Substitutions in a nanobody against a bacterial PPM-type phosphatase domain

The site on this bacterial PPM-type phosphatase domain-containing protein poses a mixed chemical problem. Exposed hydrophobic side chains lie among acidic residues and open loop backbone, so a binder has to cover nonpolar surface without leaving nearby polar groups buried and unpaired.

Target sequence: MPRSIPPIDGYDIAHAWQPARHVSGDYFDILPFTDQQIGFCIADVTGKGMPAALLMSNIQAMVHAFASESLSPSPLCEKVNRSMAPNLPDDKFVTFFYGILDTEHHCFVISNAGHNAPILMRKDGTVIRLEEGGLVLGVFANSRYDQGKIFLEPGDRLVFFTDGVTEALNAEDEEFGDEQLIEVTNACRGKDVSMIQQQIIYSVTRFCGAIYHDDITVIVVGRKEVGSD

Starting nanobody sequence: QVQLVESGGGVVQAGGSLRLSCAASGSMRGVAVMAWYRQAPGNVRRLVAAILVGSGAANYEDSVRGRFTISRDNAENTVSLQMNSLKPEDTAIYYCNVRRSRPTAGEEGSSWGQGTQVTVSS

Here is the predicted structure of the unmutated complex.
Amino acid sequence: MPRSIPPIDGYDIAHAWQPARHVSGDYFDILPFTDQQIGFCIADVTGKGMPAALLMSNIQAMVHAFASESLSPSPLCEKVNRSMAPNLPDDKFVTFFYGILDTEHHCFVISNAGHNAPILMRKDGTVIRLEEGGLVLGVFANSRYDQGKIFLEPGDRLVFFTDGVTEALNAEDEEFGDEQLIEVTNACRGKDVSMIQQQIIYSVTRFCGAIYHDDITVIVVGRKEVGSD
Amino acid sequence: QVQLVESGGGVVQAGGSLRLSCAASGSMRGVAVMAWYRQAPGNVRRLVAAILVGSGAANYEDSVRGRFTISRDNAENTVSLQMNSLKPEDTAIYYCNVRRSRPTAGEEGSSWGQGTQVTVSS
Repeated sequence: MPRSIPPIDGYDIAHAWQPARHVSGDYFDILPFTDQQIGFCIADVTGKGMPAALLMSNIQAMVHAFASESLSPSPLCEKVNRSMAPNLPDDKFVTFFYGILDTEHHCFVISNAGHNAPILMRKDGTVIRLEEGGLVLGVFANSRYDQGKIFLEPGDRLVFFTDGVTEALNAEDEEFGDEQLIEVTNACRGKDVSMIQQQIIYSVTRFCGAIYHDDITVIVVGRKEVGSD
Repeated sequence: QVQLVESGGGVVQAGGSLRLSCAASGSMRGVAVMAWYRQAPGNVRRLVAAILVGSGAANYEDSVRGRFTISRDNAENTVSLQMNSLKPEDTAIYYCNVRRSRPTAGEEGSSWGQGTQVTVSS
């Protein structure tokens, strides 16, 4: 996790992390390559204990070593996957999302290796899921990854999250699920990113009675409205 | 726990086709990857094809790319392997496998079927 979130021109960011008793490392990072080229990375490792923690540390090190404003997201996914897959046990994999935001042109280029697809919520209620990419990391060393491109509009909200949100359980052993997450986000569309993040955490906490089986990570990135300041 | 049952194996002439099916039952909570492996006589079990439950993104080992297609029916919790242009080298026991993203306490990270024999005669 980054120690602090850097200021990004034209954008606001809010972040929440709710730790669980069972250690399962979530990884989120913001990589300011330049004032106008910002990397966003979120990942999740299957498994428990020291092996999972070491794998997550390796992924973080690879991201910091390989990522740059000149390396597109799909080649980054391919590079990380090729480096880790030969040494990954057959029952493990890594979900991985990486994107580069151009804050001058408001262009977000992404590649998603099986991570929870981030939600893009437009002001008008349009929902777009950022799914372009490929298979989770660590299954096929020769995996290729596609990439997608999306233009962010004023008032857009991007929601990044981990399984701890959607797999949170109520007393009936039902999952919170993607639909409730989208509903909560939609109800807050165009609001301050901190309000959206707080409402998501509040809704999950009420749903599960504050009993967390896994870490909950939520990041909300918002493009500022034109003419509001 | 997830239980996996494979079907569709059999004997086929070289150049023929077979469709394998894997029915998953029990809790599908957290299943992220469904896959087919195969084990030829005297060899280790090797990954053939895999598909993501969520997006449907798939990949294949090089020797079957273009001949085999993995697909999933979300509504019926089945994964299939369409095998075209079969060769004698494809003779093996084919196993269905799933991998979980976040197994709960006491839950295994992956599950295996018992396998189905595919024999390709020349």

All structures and outcomes described here come from computation, and none has been measured. Numbering runs sequentially along each chain and follows no antibody scheme.

In the starting model, the binder's CDR2 and framework residue Leu47 cover target Leu135, Val136, Val139 and Phe140. CDR1 and CDR3 meet around target Phe93, while binder Arg102 pairs with a cluster of target aspartates. Each round compares a variant with the reference, meaning the best design so far, which at first is the starting nanobody.

Round 1 makes the substitution S101I in CDR3, where the serine rests against target Phe93. Predicted binding is about the same, and the serine stays. Isoleucine adds contacts with target Asp44 and Thr46 and a backbone hydrogen bond to Gly47, but binder Ala50 loses its packing against target Phe140, as does binder Arg99 against target Asp90. The gains and losses may cancel.

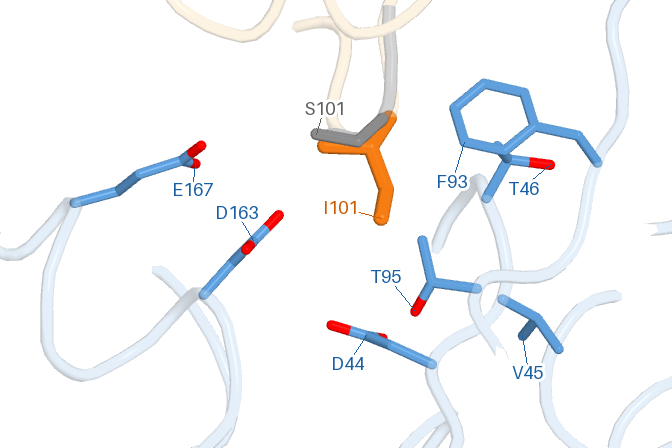
S101I near target Asp44, Thr46 and Phe93, with the old side chain in gray, the new one in orange and target residues in blue. Only one of the repeated predictions is pictured each time, with dashes for its possible hydrogen bonds; the text follows the consensus of the predictions, so the two can differ.

Round 2 introduces G109Y at a CDR3 glycine that only grazes target Asp91. The modelled interface improves, and this variant becomes the reference. The tyrosine lies against target Thr46, Gly47 and Asp91 and hydrogen-bonds to the Gly47 backbone. Elsewhere, binder Arg29 gains a salt bridge to target Asp173, while binder Val33 slips off target Phe93. The ring probably helps by spanning two target loops.

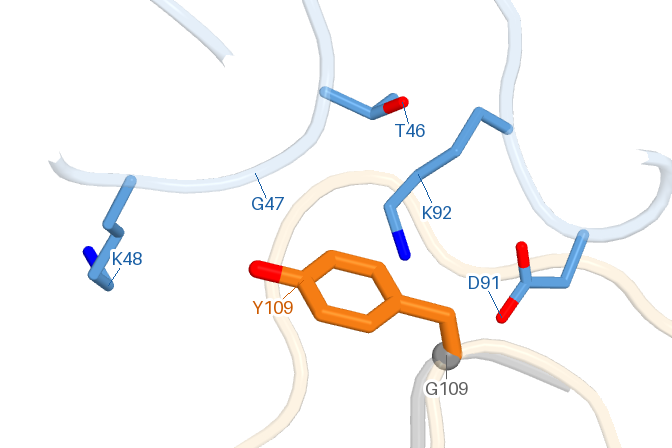
G109Y beside target Thr46, Gly47 and Asp91.

In round 3, R100M replaces a CDR3 arginine that makes only glancing contact with target Thr46 and Phe93. The modelled interaction is essentially unchanged, so the reference stands. Methionine is just as peripheral, which suggests that the charge here contributes little.

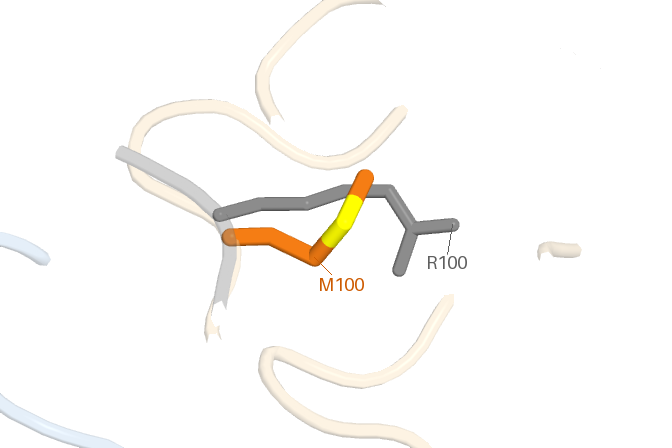
R100M, with no target residue near enough to draw.

Round 4 tests Y109Q, exchanging the tyrosine that contacts target Thr46, Gly47 and Asp91. The result is a predicted loss, and the tyrosine is kept. Glutamine reaches only Asp91. Salt bridges from binder Arg29 to target Asp173 and from binder Arg102 to target Glu167 also disappear, although Arg102 picks up target Asp26. A flexible amide seems a poor substitute for the broad ring.

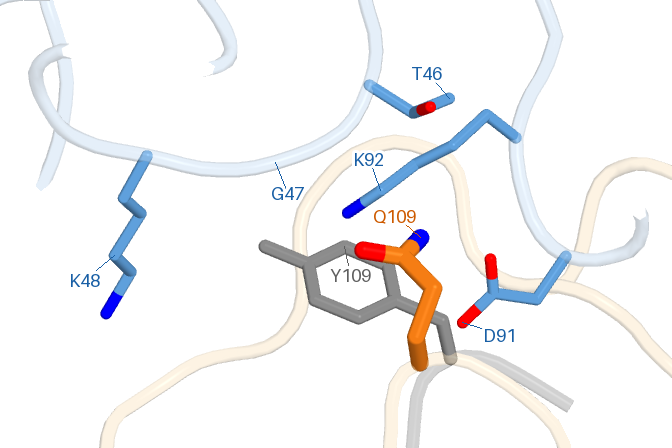
Y109Q with target Thr46, Gly47 and Asp91.

Round 5 trims the same loop-spanning tyrosine to a methyl group with Y109A. Predicted binding is weaker, and the variant is set aside. Alanine touches target Asp91 but is presumably too short to reach Thr46 and Gly47. Binder Arg29 again loses its salt bridge, and binder Arg99 leaves target Val139, though binder Val33 returns to target Phe93.

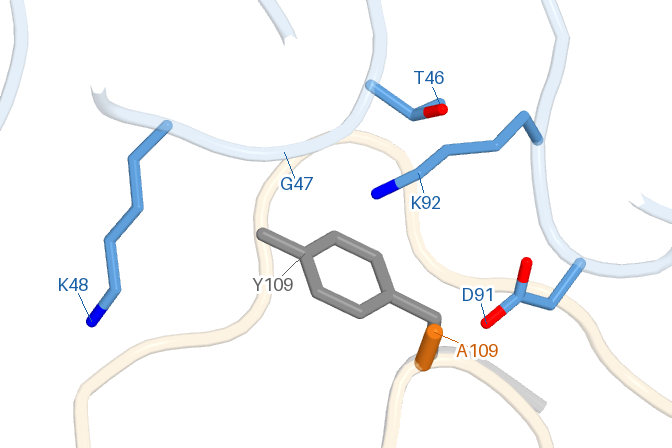
Y109A next to target Gly47, Asp91 and Lys92.

Round 6 applies R100Q to the arginine at the fringe of target Thr46 and Phe93. No change in affinity is expected, and the arginine remains. Glutamine hardly engages those residues either, consistent with a position that plays little part in recognition.

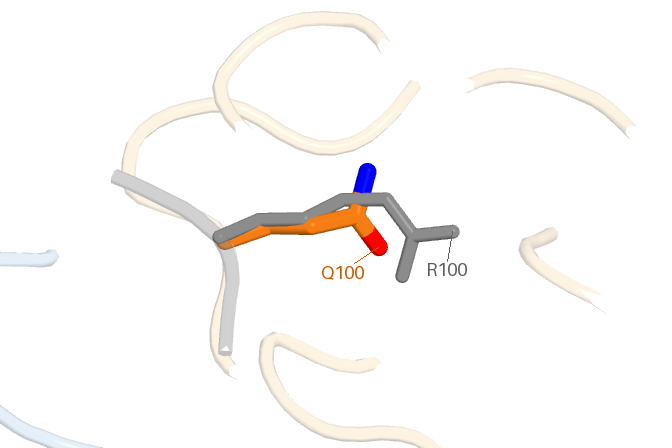
R100Q, with no target residue within drawing distance.

Round 7 uses Y109N to put a short amide in place of the tyrosine lying on target Thr46, Gly47 and Asp91. The modelled interaction gets weaker, leaving the reference as it was. Asparagine packs against Asp91 and hydrogen-bonds to it, but gives up the other loop. All three replacements share that loss, so contact with target Thr46 and Gly47 is the likely source of the tyrosine's advantage.

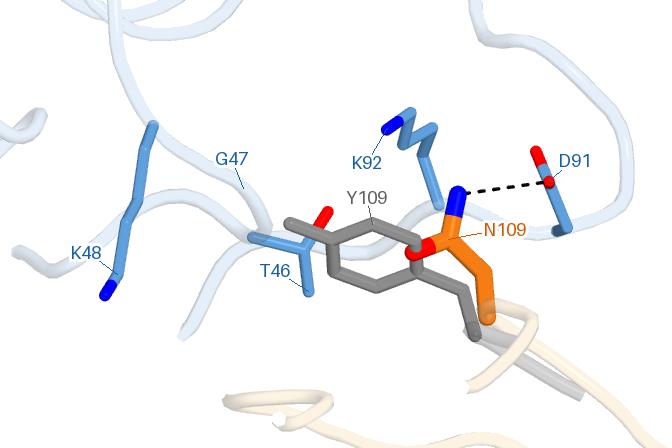
Y109N among target Thr46, Gly47 and Asp91.

Round 8 moves to CDR2 with N59I. The asparagine sits against target Leu135 and Phe140 and hydrogen-bonds to Ser143. The predicted loss is large, and the substitution is dropped. The variant cannot be placed reliably on the target, so its contacts are unknown. One possible cause is that a branched, nonpolar side chain cannot supply the bond to Ser143.

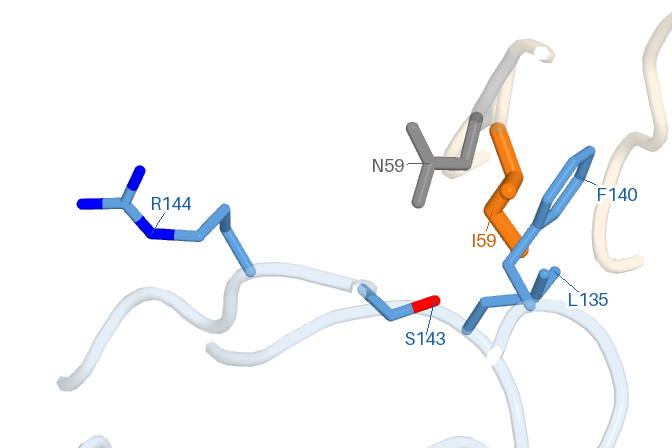
N59I overlaid on the reference pose, near target Leu135, Phe140 and Ser143.

In round 9, A50M enlarges a CDR2 alanine that touches target Phe140. The modelled interface deteriorates sharply, so alanine is retained. Methionine meets target Leu135 and Val139 instead. Binder Arg99 loses its contact with Val139 and its hydrogen bond to the target Lys92 backbone, and binder Arg29 loses its salt bridge, while binder Arg102 gains one to target Asp26. The extra bulk may disturb how the whole nanobody sits.

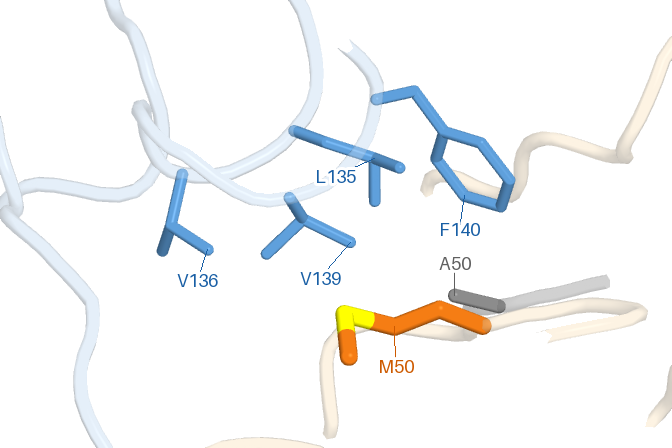
A50M facing target Leu135, Val139 and Phe140.

Round 10 places G30H in CDR1, where the glycine has no consistent target contact. This substitution is expected to enhance affinity, and it joins Tyr109 in the reference. Histidine leans on target Glu167 and hydrogen-bonds to Glu175, and binder Arg99 gains contact with target Asp91. Offering a donor to this acidic patch apparently outweighs two possible costs: binder Arg102 loses its salt bridge to target Asp163, and binder Arg65 approaches the like-charged target Arg144.

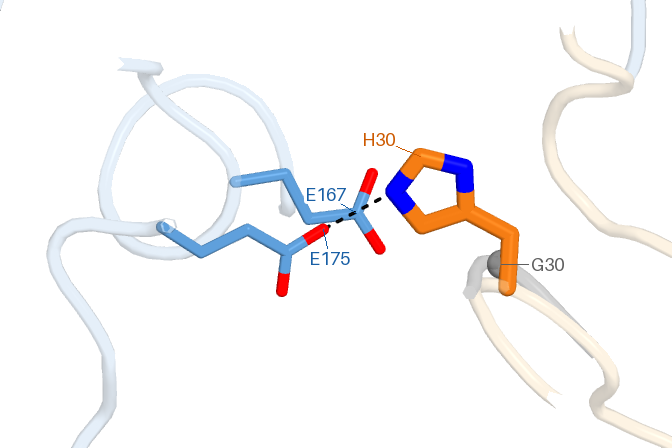
G30H beside target Glu167 and Glu175.

Round 11 tries V53T at a CDR2 valine with no lasting hold on the target. Predicted binding stays level, and the valine is kept. Threonine finds no partner either. Binder Arg65 moves away from target Arg144, without evident benefit.

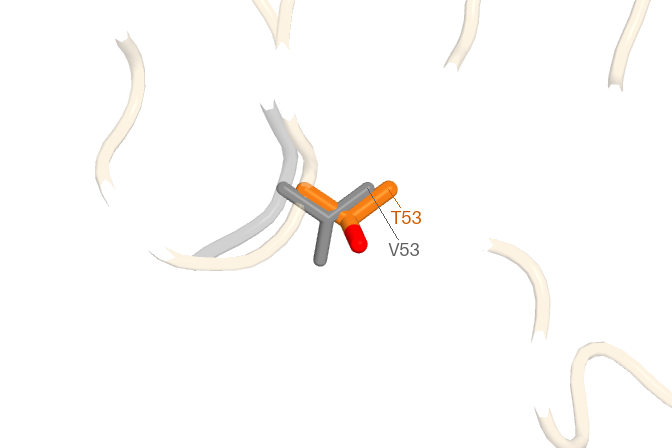
V53T, with no target residue close enough to show.

Round 12 lengthens a CDR1 side chain with V33L. In the current reference, this valine contacts target Phe93. The modelled interface neither improves nor deteriorates, and the reference holds. Leucine shifts to target Leu135 and Val139, while binder Ala50 loses target Phe140 and the two arginines again separate. This looks like an even exchange of nonpolar contacts.

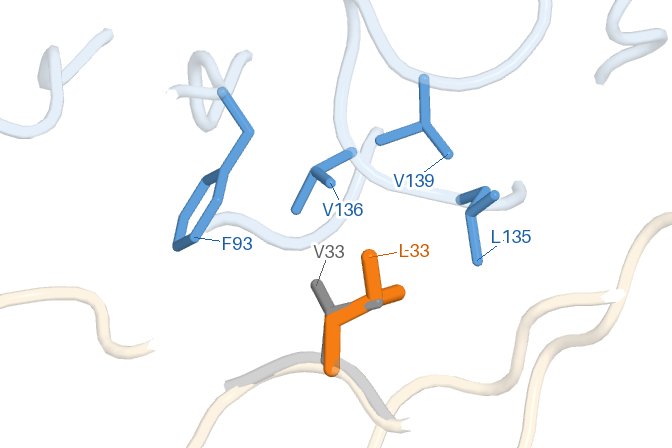
V33L among target Phe93, Leu135 and Val139.

Round 13 swaps isomers with L52I, at a CDR2 leucine nestled against target Leu135 and Val136. Predicted binding is much weaker, so leucine stays. Isoleucine touches the same residues, and the contacts therefore do not explain the result. Branching closer to the backbone may fit poorly here.

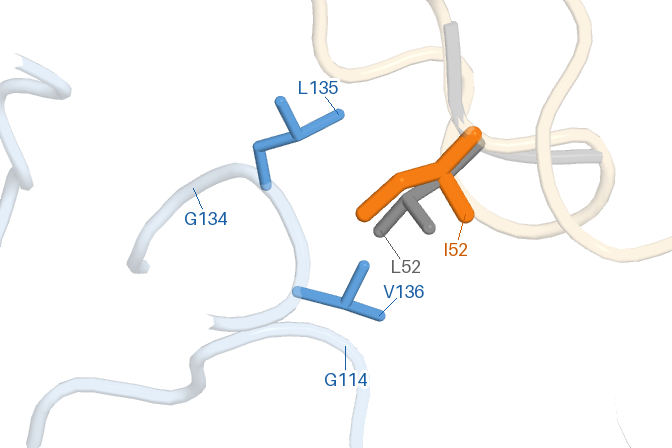
L52I near target Gly114, Leu135 and Val136.

In round 14, V33Y puts an aromatic ring in place of the valine on target Phe93. There is no clear predicted gain or loss, and the substitution is not carried forward. Tyrosine keeps Phe93 and adds target Val136 and Val139, and the arginines separate here too. Those gains may be offset as binder Ala50 leaves target Phe140 and binder Arg99 loses its bond to the target Lys92 backbone.

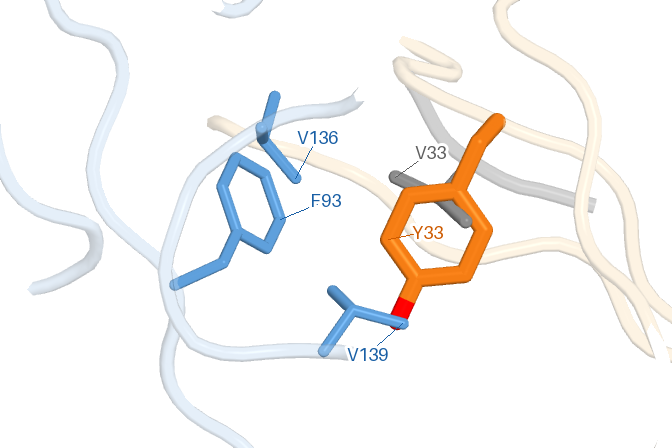
V33Y with target Phe93, Val136 and Val139.

Round 15 introduces A32K at a CDR1 alanine that also lies on target Phe93. The modelled interaction gets stronger, making this the new reference. Lysine keeps that contact and hydrogen-bonds to the backbone of target Gly114. Binder Leu52 now touches Gly114 as well, and binder Arg65 draws back from target Arg144. That separation also occurs in neutral rounds, so the likelier explanation is lysine's hydrocarbon stem covering the ring while its amine reaches a backbone carbonyl.

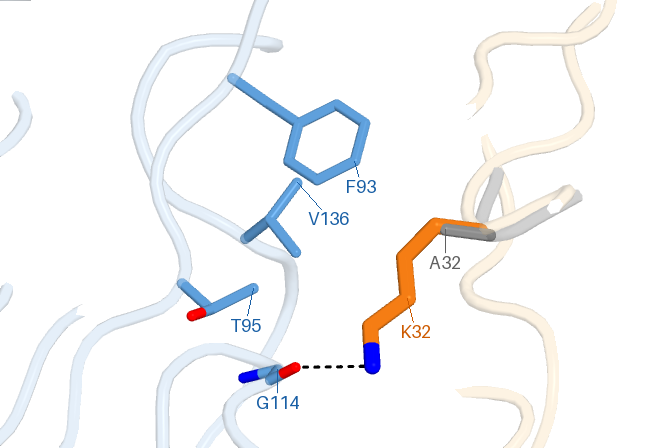
A32K near target Phe93, Thr95 and Gly114.

Round 16 adds a hydroxyl with A58S, at a CDR2 alanine that makes no persistent target contact. Expected affinity is much the same, and the reference is unchanged. Serine does not engage the target either, and the loss of packing between binder Arg99 and target Asp90 appears to matter little.

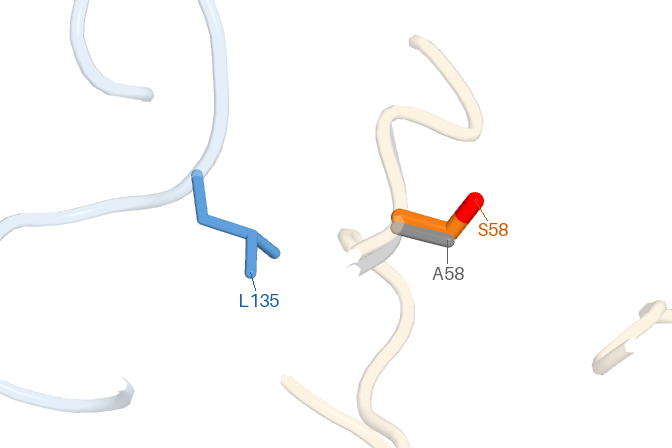
A58S in the vicinity of target Leu135.

The best design overall is the round 15 variant, G30H+A32K+G109Y. Its predicted binding is far stronger than that of the starting nanobody, and its interface is modelled with confidence.

Final sequence: QVQLVESGGGVVQAGGSLRLSCAASGSMRHVKVMAWYRQAPGNVRRLVAAILVGSGAANYEDSVRGRFTISRDNAENTVSLQMNSLKPEDTAIYYCNVRRSRPTAGEEYSSWGQGTQVTVSS

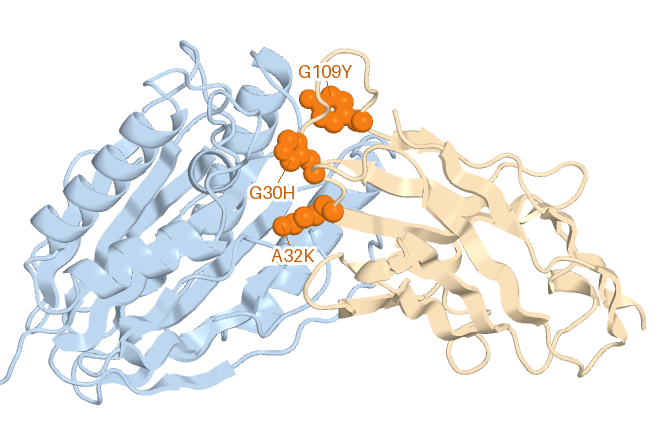
The whole final complex, with the target in pale blue, the binder in pale orange and the side chains of G30H+A32K+G109Y as orange spheres.

For this target, the predictions favor side chains that combine packing with a hydrogen bond at positions where small residues leave room. On the binder, these are tyrosine at 109 between target Gly47 and Asp91, histidine at 30 beside target Glu167 and Glu175, and lysine at 32 reaching across target Phe93 to Gly114. Binder Arg29 and Arg102 supply salt bridges to the acidic surface, and Arg99 holds the target backbone at Asp90 and Lys92, although no substitution tests these three.

Around the target's hydrophobic loop from Leu135 to Phe140, the predictions favor keeping the binder's small Ala50, its Leu52 and its hydrogen-bonding Asn59. The substitutions to avoid are methionine at 50, isoleucine at 52 or 59, and smaller, nonaromatic residues at 109. Those tried at binder positions 33, 53, 58, 100 and 101 are tolerated but bring no predicted gain, even where they add nonpolar contact.